Scientist: A tyrosine in one of the target's loops marks this site, lying against the fourth helix of an 88-residue minibinder. The target is an AA1-like domain-containing protein from Podosporaceae, possibly just one domain of it.

The target sequence is: MYRLIHIAPAFLLLTGTRATTHTVTINYGYWNLTIVGGASATGYRWQDTTASHSSSREQLTKCHWLYSPEFRNETLTCSDPSFSYEWGYNRNTITIQQTLPLEIDGKVQNVTLGGTADITLSYGGVNGRGFEGKTIVEAKKCCVGRGQGTSSLS

The starting binder is: MDARAELSRELEEVAREIAAFDPSEDGAEERERILERAQPLADRLLRAGMLDALERLHDAFAANGDDPDFQQFAMRIYWNVADQRRRQ

Folding the sequences together gives this model.
């Protein structure tokens, strides 16, 4: 009769991930995403995004999207240039892509990850022309050079 | 008798309900009923590409703009129309 040092049962219950047949060996994690946006009376629109991937929760990616009606152009600038997002139809979903250093089988590799999640926006905000939303986007190894080949950005 | 004519008639009915809603007399249940009716209408108008009709729905909600839930719904329409017009 040996020592009873296994406190693992509580930790396993906290994770709640007793998947039976799936291969948990490749867990690409998830993003916590917050996005807020607003518009001026003259048609300028902006969106500010904050995202963190579960592999590095202290490292925030921040983006600023701006649409100028005068020039009919838009820019997306992110603190991590590999990070991008795209709204789905009717803003009911959001799709993320980012390249991150992940440890896989003891070796750090740069992996391009993507994911799509439902998101519910609360509208109103500052000036009554804003919105905000939060969601969790589960990540998958994705989009090897494909995720944005058919972009509808103009 | 086509689908766009049906949507336009439904828009007029919903717009009348919005205009008749009185926040000092009507309760939250009546507000929810209007919004629950308006949401599938807005989705169908958007799918049909009827952006001018969506703007009229936006204007109906915005005209009753003291209600924060109506303002929130109007802004959802605003962003959806803006997205569609930007893509054109």
């Amino acid at each position: 009769m040996y020592r009873l040092i296994h406190i693992a049962p509580a930790f396993l219950l906290l994770t709640g991930t007793r998947a039976t047949t799936h291969t948990v060996t490749i867990n690409y994690g998830y993003w916590n995403l917050t996005i807020v946006g607003g518009a001026s009376a003259t048609g300028y629109r902006w969106q500010d995004t904050t995202a963190s991937h579960s592999s590095s929760r202290e490292q925030l990616t921040k983006c600023h999207w701006l649409y100028s009606p005068e020039f009919r152009n838009e820019t997306l600038t992110c603190s991590d240039p590999s990070f991008s997002y795209e709204w789905g139809y009717n803003r009911n979903t959001i799709t993320i892509q980012q390249t991150l250093p992940l440890e896989i089988d003891g070796k750090v590799q740069n992996v391009t990850l993507g994911g799509t999640a439902d998101i519910t926006l609360s509208y109103g905000g500052v000036n009554g022309r804003g919105f905000e939303g939060k969601t969790i986007v589960e990540a998958k190894k994705c989009c090897v050079g494909r995720g944005q080949g058919t972009s509808s950005l103009s | 008798m086509d689908a766009r004519a049906e949507l336009s008639r439904e828009l007029e009915e919903v717009a009348r309900e919005i205009a008749a809603f009185d926040p000092s007399e009507d309760g939250a249940e009546e507000r929810e009923r209007i919004l629950e009716r308006a949401q599938p209408l807005a989705d169908r108008l958007l799918r049909a590409g009827m952006l001018d009709a969506l703007e009229r729905l936006h204007d109906a909600f915005a005209a009753n703009g003291d209600d924060p839930d109506f303002q929130q719904f109007a802004m959802r329409i605003y962003w959806n129309v803006a997205d569609q017009r930007r893509r054109q």

How do they meet?

Colleague: All the structures and effects here are computed predictions, plausible but unconfirmed by measurement. That tyrosine, target Tyr123, touches binder Gln72, Met75, Arg76 and Trp79. Further along helix 4, Asp83 and Arg86 form salt bridges with target Arg91 and Glu74, respectively, while helix 2 meets target Tyr89 and Asn90. Each step makes a replacement in the best binder so far, the reference, and is compared with it.

Scientist: What does p.Leu46Val do in helix 2?

Colleague: It is predicted to impair binding. Leu46 rests against target Tyr89 and Asn90, whereas the valine variant cannot be placed reliably on the target. The shorter side chain may fail to reach that loop.

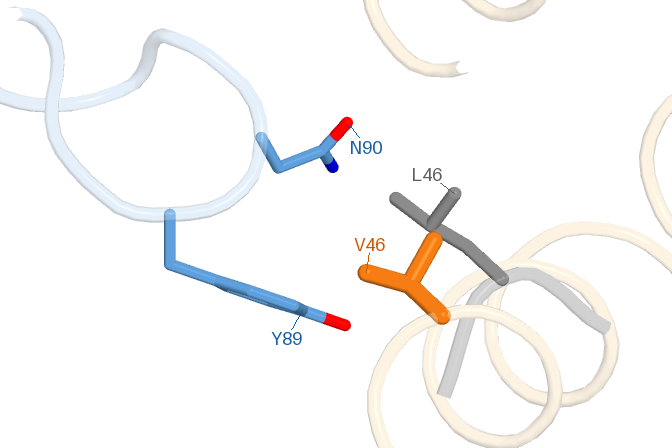
The replacement p.Leu46Val, with the old side chain gray, the new one orange, and target Tyr89 and Asn90 blue. Each close-up shows one of several predicted models, with close polar atoms joined by dashes; the text follows the consensus of the predictions, so the two can differ.

Scientist: And p.Arg76Leu, in helix 4?

Colleague: It comes out behind in the prediction. Arg76 lies against target Tyr123, and with leucine the binder's position becomes uncertain. Arginine's long, positively charged side chain may suit the aromatic ring better than a compact hydrocarbon does.

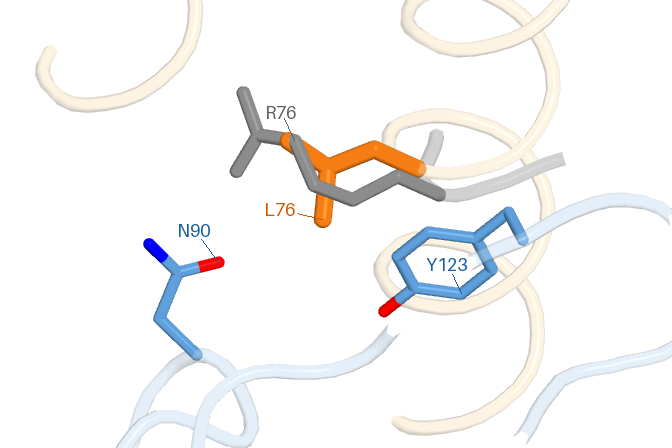
The replacement p.Arg76Leu, with target Asn90 and Tyr123.

Scientist: What about p.Asn80Leu, one turn along?

Colleague: The modelled interface improves, and Leu80 enters the reference. Asn80 hydrogen-bonds to target Asn90; leucine gives up that bond but nestles against both Asn90 and Arg91. Binder Leu46 also gains a backbone hydrogen bond to target Tyr89, and binder Arg86 reaches target Trp65. Polar residues have carbon-rich portions too, and covering those may be worth more here than the original bond.

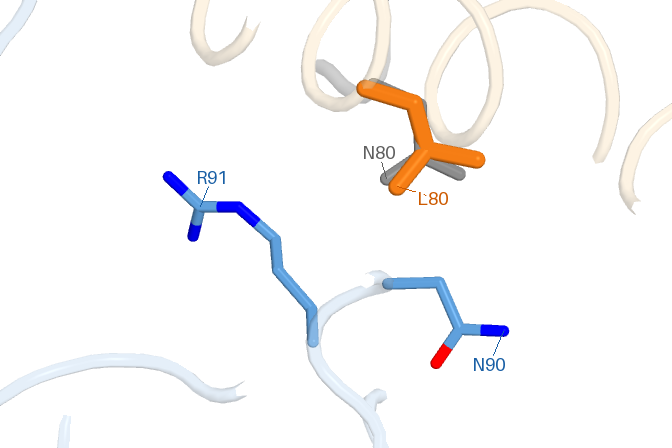
The replacement p.Asn80Leu, with target Asn90 and Arg91.

Scientist: How does p.Glu17Leu fare in helix 1?

Colleague: The prediction is essentially unchanged, so Glu17 stays. Neither side chain keeps in contact with the target, which presumably leaves the added hydrophobic surface without a partner.

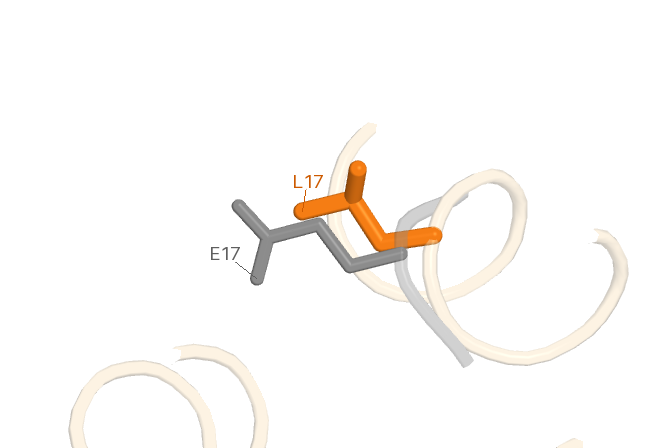
The replacement p.Glu17Leu, with no target residue near enough to draw.

Scientist: Back in helix 4, what comes of p.Gln71Gly?

Colleague: It comes out about level, and the reference keeps Gln71. Neither glutamine nor glycine engages the target consistently in this design.

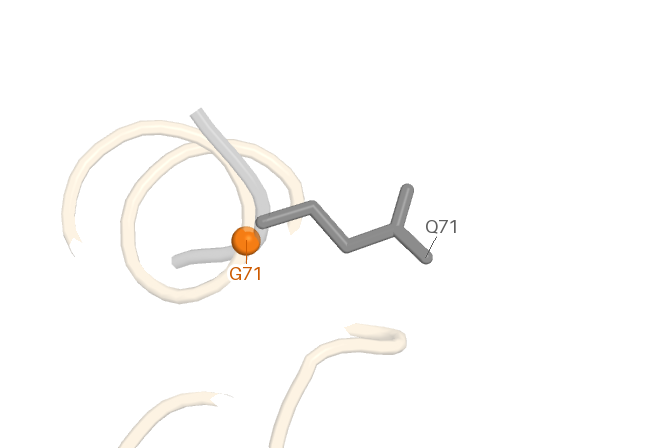
The replacement p.Gln71Gly, with no target residue within drawing range.

Scientist: What happens with p.Asp83Asn, further along that helix?

Colleague: The modelled interface deteriorates sharply. Asp83 sits against target Arg91 and forms a salt bridge with it, while the variant has no dependable bound arrangement. Asparagine is nearly the same size but neutral, which points to the negative charge as the important feature.

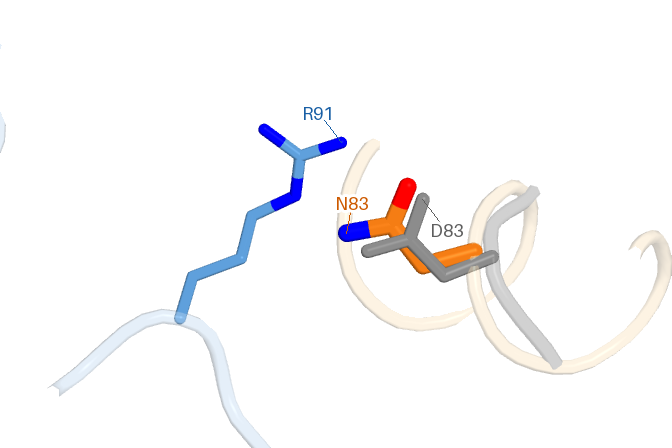
The replacement p.Asp83Asn, laid onto the reference pose beside target Arg91.

Scientist: And p.Trp79Ser, also in helix 4?

Colleague: That design is far less likely to bind, by the model. Trp79 spreads across target Gly38, Arg45, Gln47, Arg91, Tyr123 and Phe131. With serine, no convincing complex emerges. Its small polar side chain probably leaves this patch of aromatic rings and long side chains uncovered.

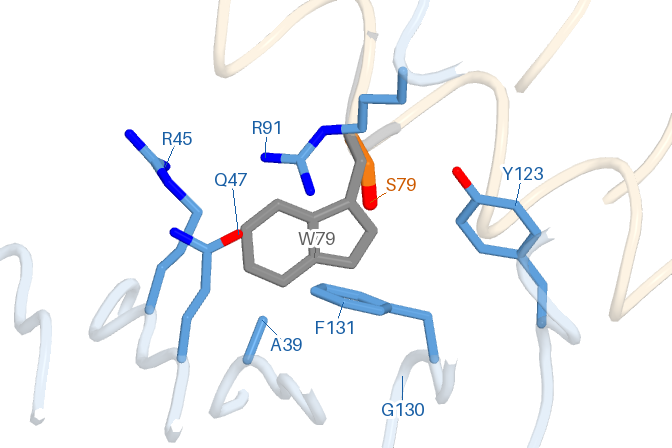
The replacement p.Trp79Ser, laid onto the reference pose, with target residues including Arg45, Arg91, Tyr123 and Phe131.

Scientist: What does p.Asp83Arg give?

Colleague: It is predicted to diminish binding greatly. The acidic partner of target Arg91 becomes another positive charge, and the binder no longer settles into a clear position. Repulsion is plausible, though the asparagine result suggests that losing the acid is damaging enough.

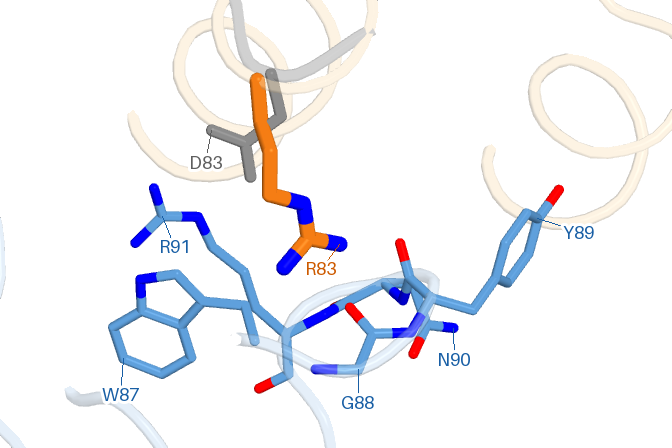
The replacement p.Asp83Arg, laid onto the reference pose beside target Trp87 through Arg91.

Scientist: How about p.Trp79Met?

Colleague: It comes out far behind in the prediction. Tryptophan's fit among target Arg91, Tyr123, Phe131 and their neighbours gives way to an uncertain placement. Since methionine and serine both fall short, the patch seems to need a broad, rigid ring, beyond hydrophobicity alone.

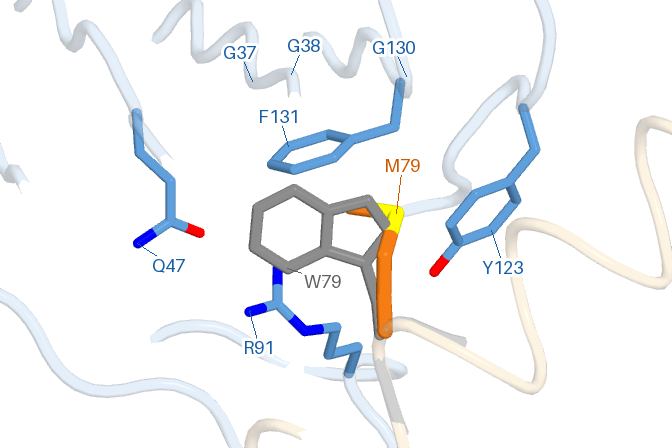
The replacement p.Trp79Met, laid onto the reference pose, with target residues including Gly38, Gln47, Arg91, Tyr123 and Phe131.

Scientist: A turn earlier in the helix, what does p.Met75Asn do?

Colleague: It is predicted to boost binding and is carried forward alongside Leu80. Methionine leans on target Tyr123. Asparagine keeps that contact and adds hydrogen bonds to target Arg129 and the backbone of Gly128, while binder Tyr78 gains contact with Arg129. An amide could suit the accessible backbone of this glycine-rich loop, although seeing new bonds does not prove they cause the gain.

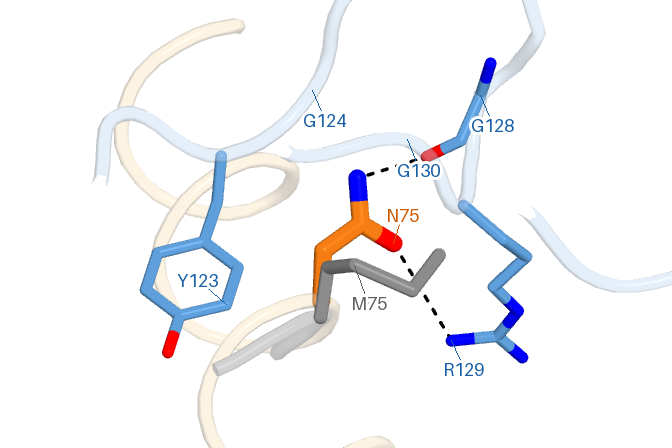
The replacement p.Met75Asn, with target Tyr123, Gly124, Gly128, Arg129 and Gly130.

Scientist: Then what about p.Asn75Phe?

Colleague: Predicted binding holds steady, and Asn75 stays. Phenylalanine loses the hydrogen bonds but lies against target Tyr123, Gly124 and Arg129, so wider packing may compensate.

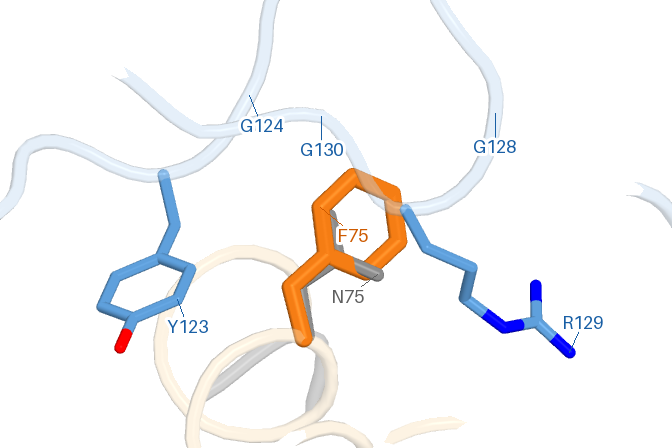
The replacement p.Asn75Phe, with target Tyr123, Gly124, Gly128, Arg129 and Gly130.

Scientist: And p.Asn75Ala?

Colleague: The model finds little difference, leaving the reference as it is. Alanine retains only the contact with target Tyr123, so asparagine's hydrogen bonds appear dispensable here. The contacts do not explain why alanine and phenylalanine match asparagine when methionine does not.

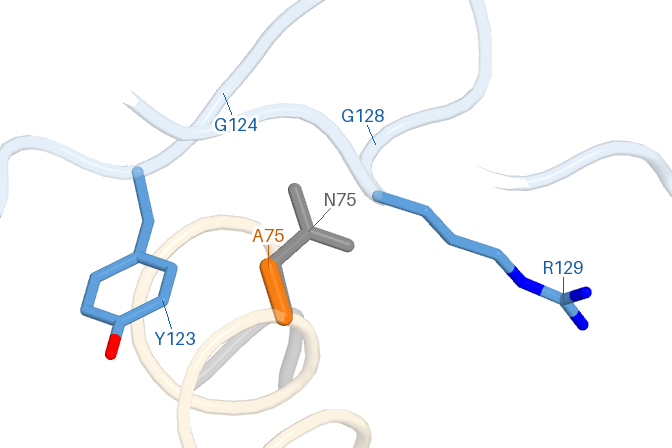
The replacement p.Asn75Ala, with target Tyr123, Gly124, Gly128 and Arg129.

Scientist: Near the binder's C-terminus, how does p.Arg87Tyr fare?

Colleague: The modelled interface deteriorates. Arg87 only grazes target Trp87, Gly88 and Tyr89, and tyrosine finds no lasting contact. Binder Gln88 gains a backbone hydrogen bond to target Arg72, but binder Tyr78 loses its hydrogen bond to target Arg45. The cost may therefore come partly from a shift in how the helix sits.

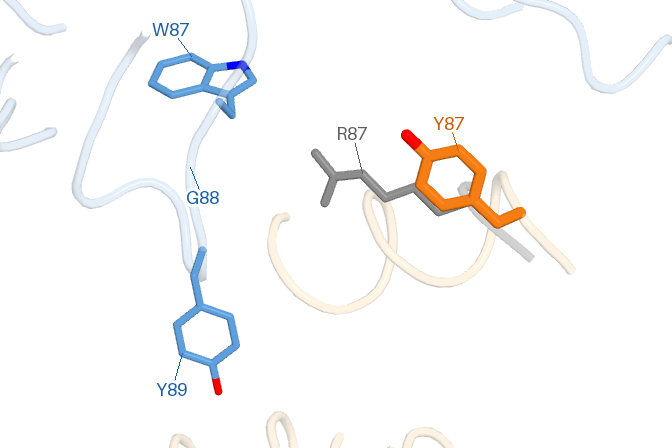
The binder replacement p.Arg87Tyr, with target Trp87, Gly88 and Tyr89.

Scientist: What follows from p.His58Gln in helix 3?

Colleague: It roughly ties with the reference in the prediction and is not kept. His58 hydrogen-bonds to target Arg129, which glutamine merely brushes, suggesting that this bond contributes little by itself.

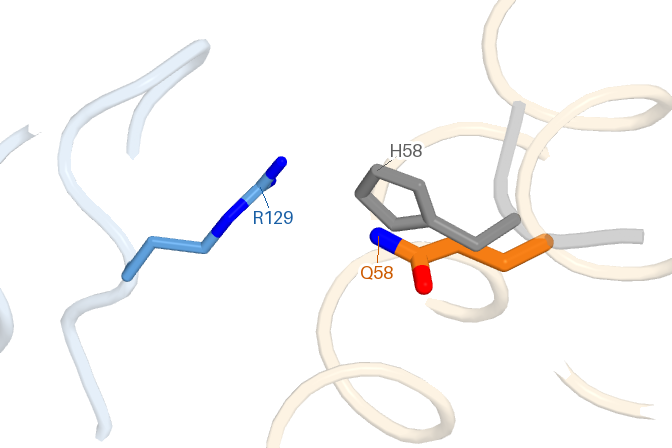
The replacement p.His58Gln, with target Arg129.

Scientist: And p.His58Trp?

Colleague: This one is less likely to bind, by the model. Tryptophan presses against target Arg129 in place of the hydrogen bond. Because glutamine gives up that bond without an evident penalty, the ring's bulk is the likelier problem.

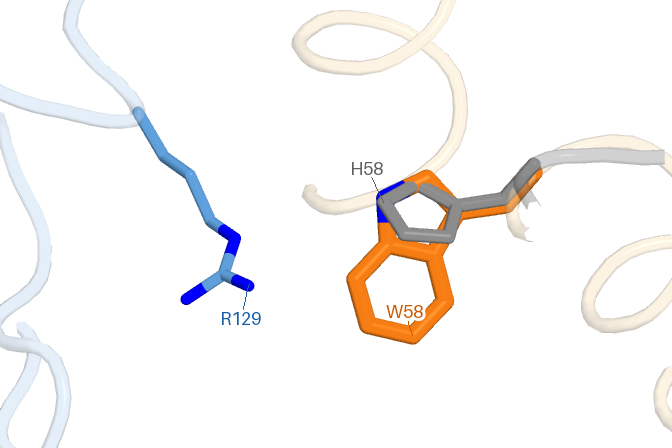
The replacement p.His58Trp, with target Arg129.

Scientist: What does p.Gln71Gly do in the reference that now carries Asn75?

Colleague: It comes out ahead in the prediction, so Gly71 joins Asn75 and Leu80. Glutamine has no persistent contact, whereas glycine lightly skims target Gly124, Gly125 and Val126. Removing the side chain may let that loop approach the helix. The same replacement is neutral alongside Met75, so the benefit may depend on its neighbour, though such faint contacts leave the reason uncertain.

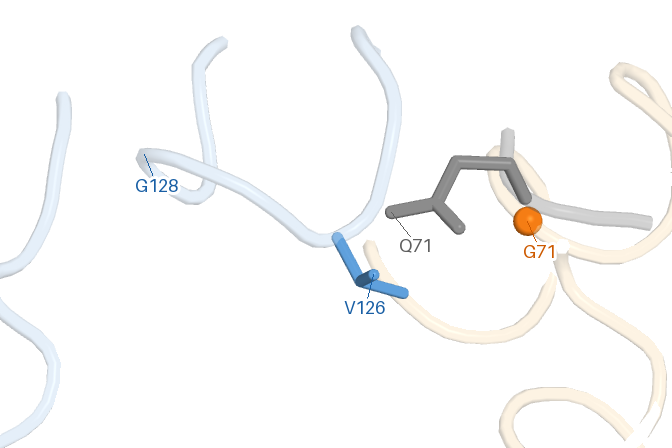
The replacement p.Gln71Gly, with target Val126 and Gly128.

Scientist: What about p.Gly71Arg?

Colleague: It is predicted to impair binding. Arginine makes no stable contact in place of glycine's light touch. Binder Asn75 also stops resting on target Arg129, and binder Gln84 and Arg87 lose hydrogen bonds to the backbones of target Tyr89 and Trp87, respectively. A long side chain here may disturb the seating of the whole helix.

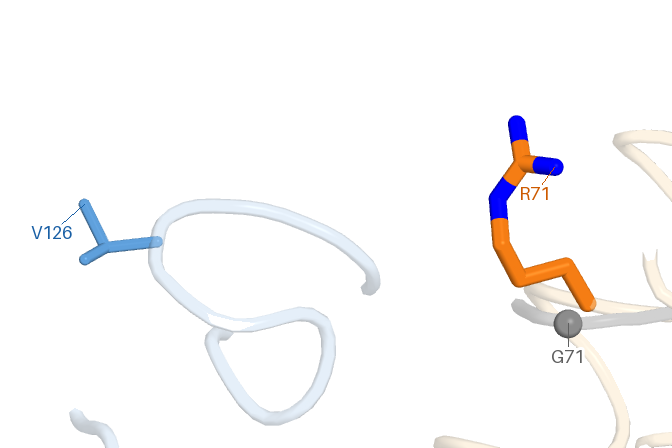
The replacement p.Gly71Arg, with target Val126.

Scientist: How does the step with p.Asn75Ser turn out?

Colleague: Serine comes out behind in the prediction. In this reference, Asn75 touches target Tyr123 and Arg129 and hydrogen-bonds to the backbones of Gly124 and Gly130. Serine keeps Tyr123 and Gly130, bonds to Gly128 instead of Gly124, and loses the Arg129 contact. Binder His58 also loses its bond to target Arg129, and binder Leu80 its contact with target Arg91. Those wider losses may matter more than size, since alanine is tolerated, albeit in a design with Gln71.

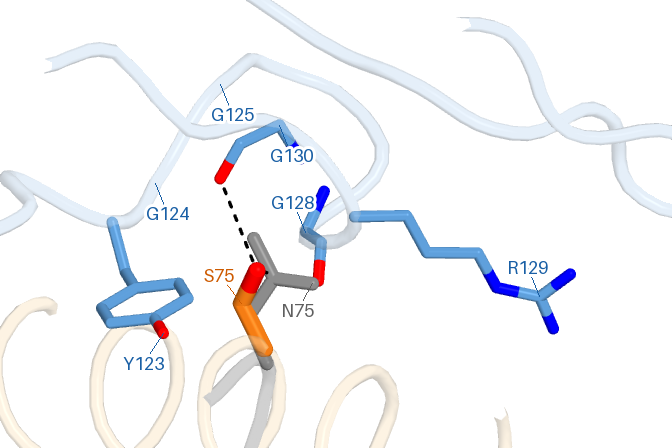
The replacement p.Asn75Ser, with target Tyr123, Gly124, Gly125, Gly128, Arg129 and Gly130.

Scientist: Which design is best overall?

Colleague: The one carrying p.Gln71Gly + p.Met75Asn + p.Asn80Leu. It comes out far ahead of the starting binder in the prediction, and its interface is modelled with confidence.

Its sequence is: MDARAELSRELEEVAREIAAFDPSEDGAEERERILERAQPLADRLLRAGMLDALERLHDAFAANGDDPDFGQFANRIYWLVADQRRRQ

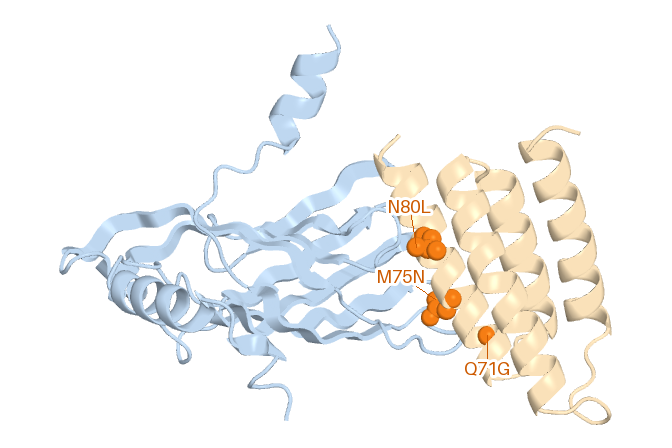
The whole final complex, with the target pale blue, the binder pale orange, and side chains that differ from the start as orange spheres.

Scientist: So what does this target want from a binder?

Colleague: The predictions favor a helix anchored by a broad aromatic ring and a negative charge: binder Trp79 in the patch around target Tyr123 and Phe131, and binder Asp83 opposite target Arg91. They favor leucines at binder positions 46 and 80 against the target loop from Tyr89 to Arg91, and arginine at 76 against Tyr123. Beside the target's glycine-rich loop, they prefer binder Gly71 together with Asn75, although alanine and phenylalanine do as well at 75 when Gln71 is present.

Above all, the predictions argue against shrinking binder Trp79 or removing the charge of Asp83. They also disfavor valine at binder position 46, tryptophan at 58, arginine at 71, methionine or serine at 75, leucine at 76 and tyrosine at 87.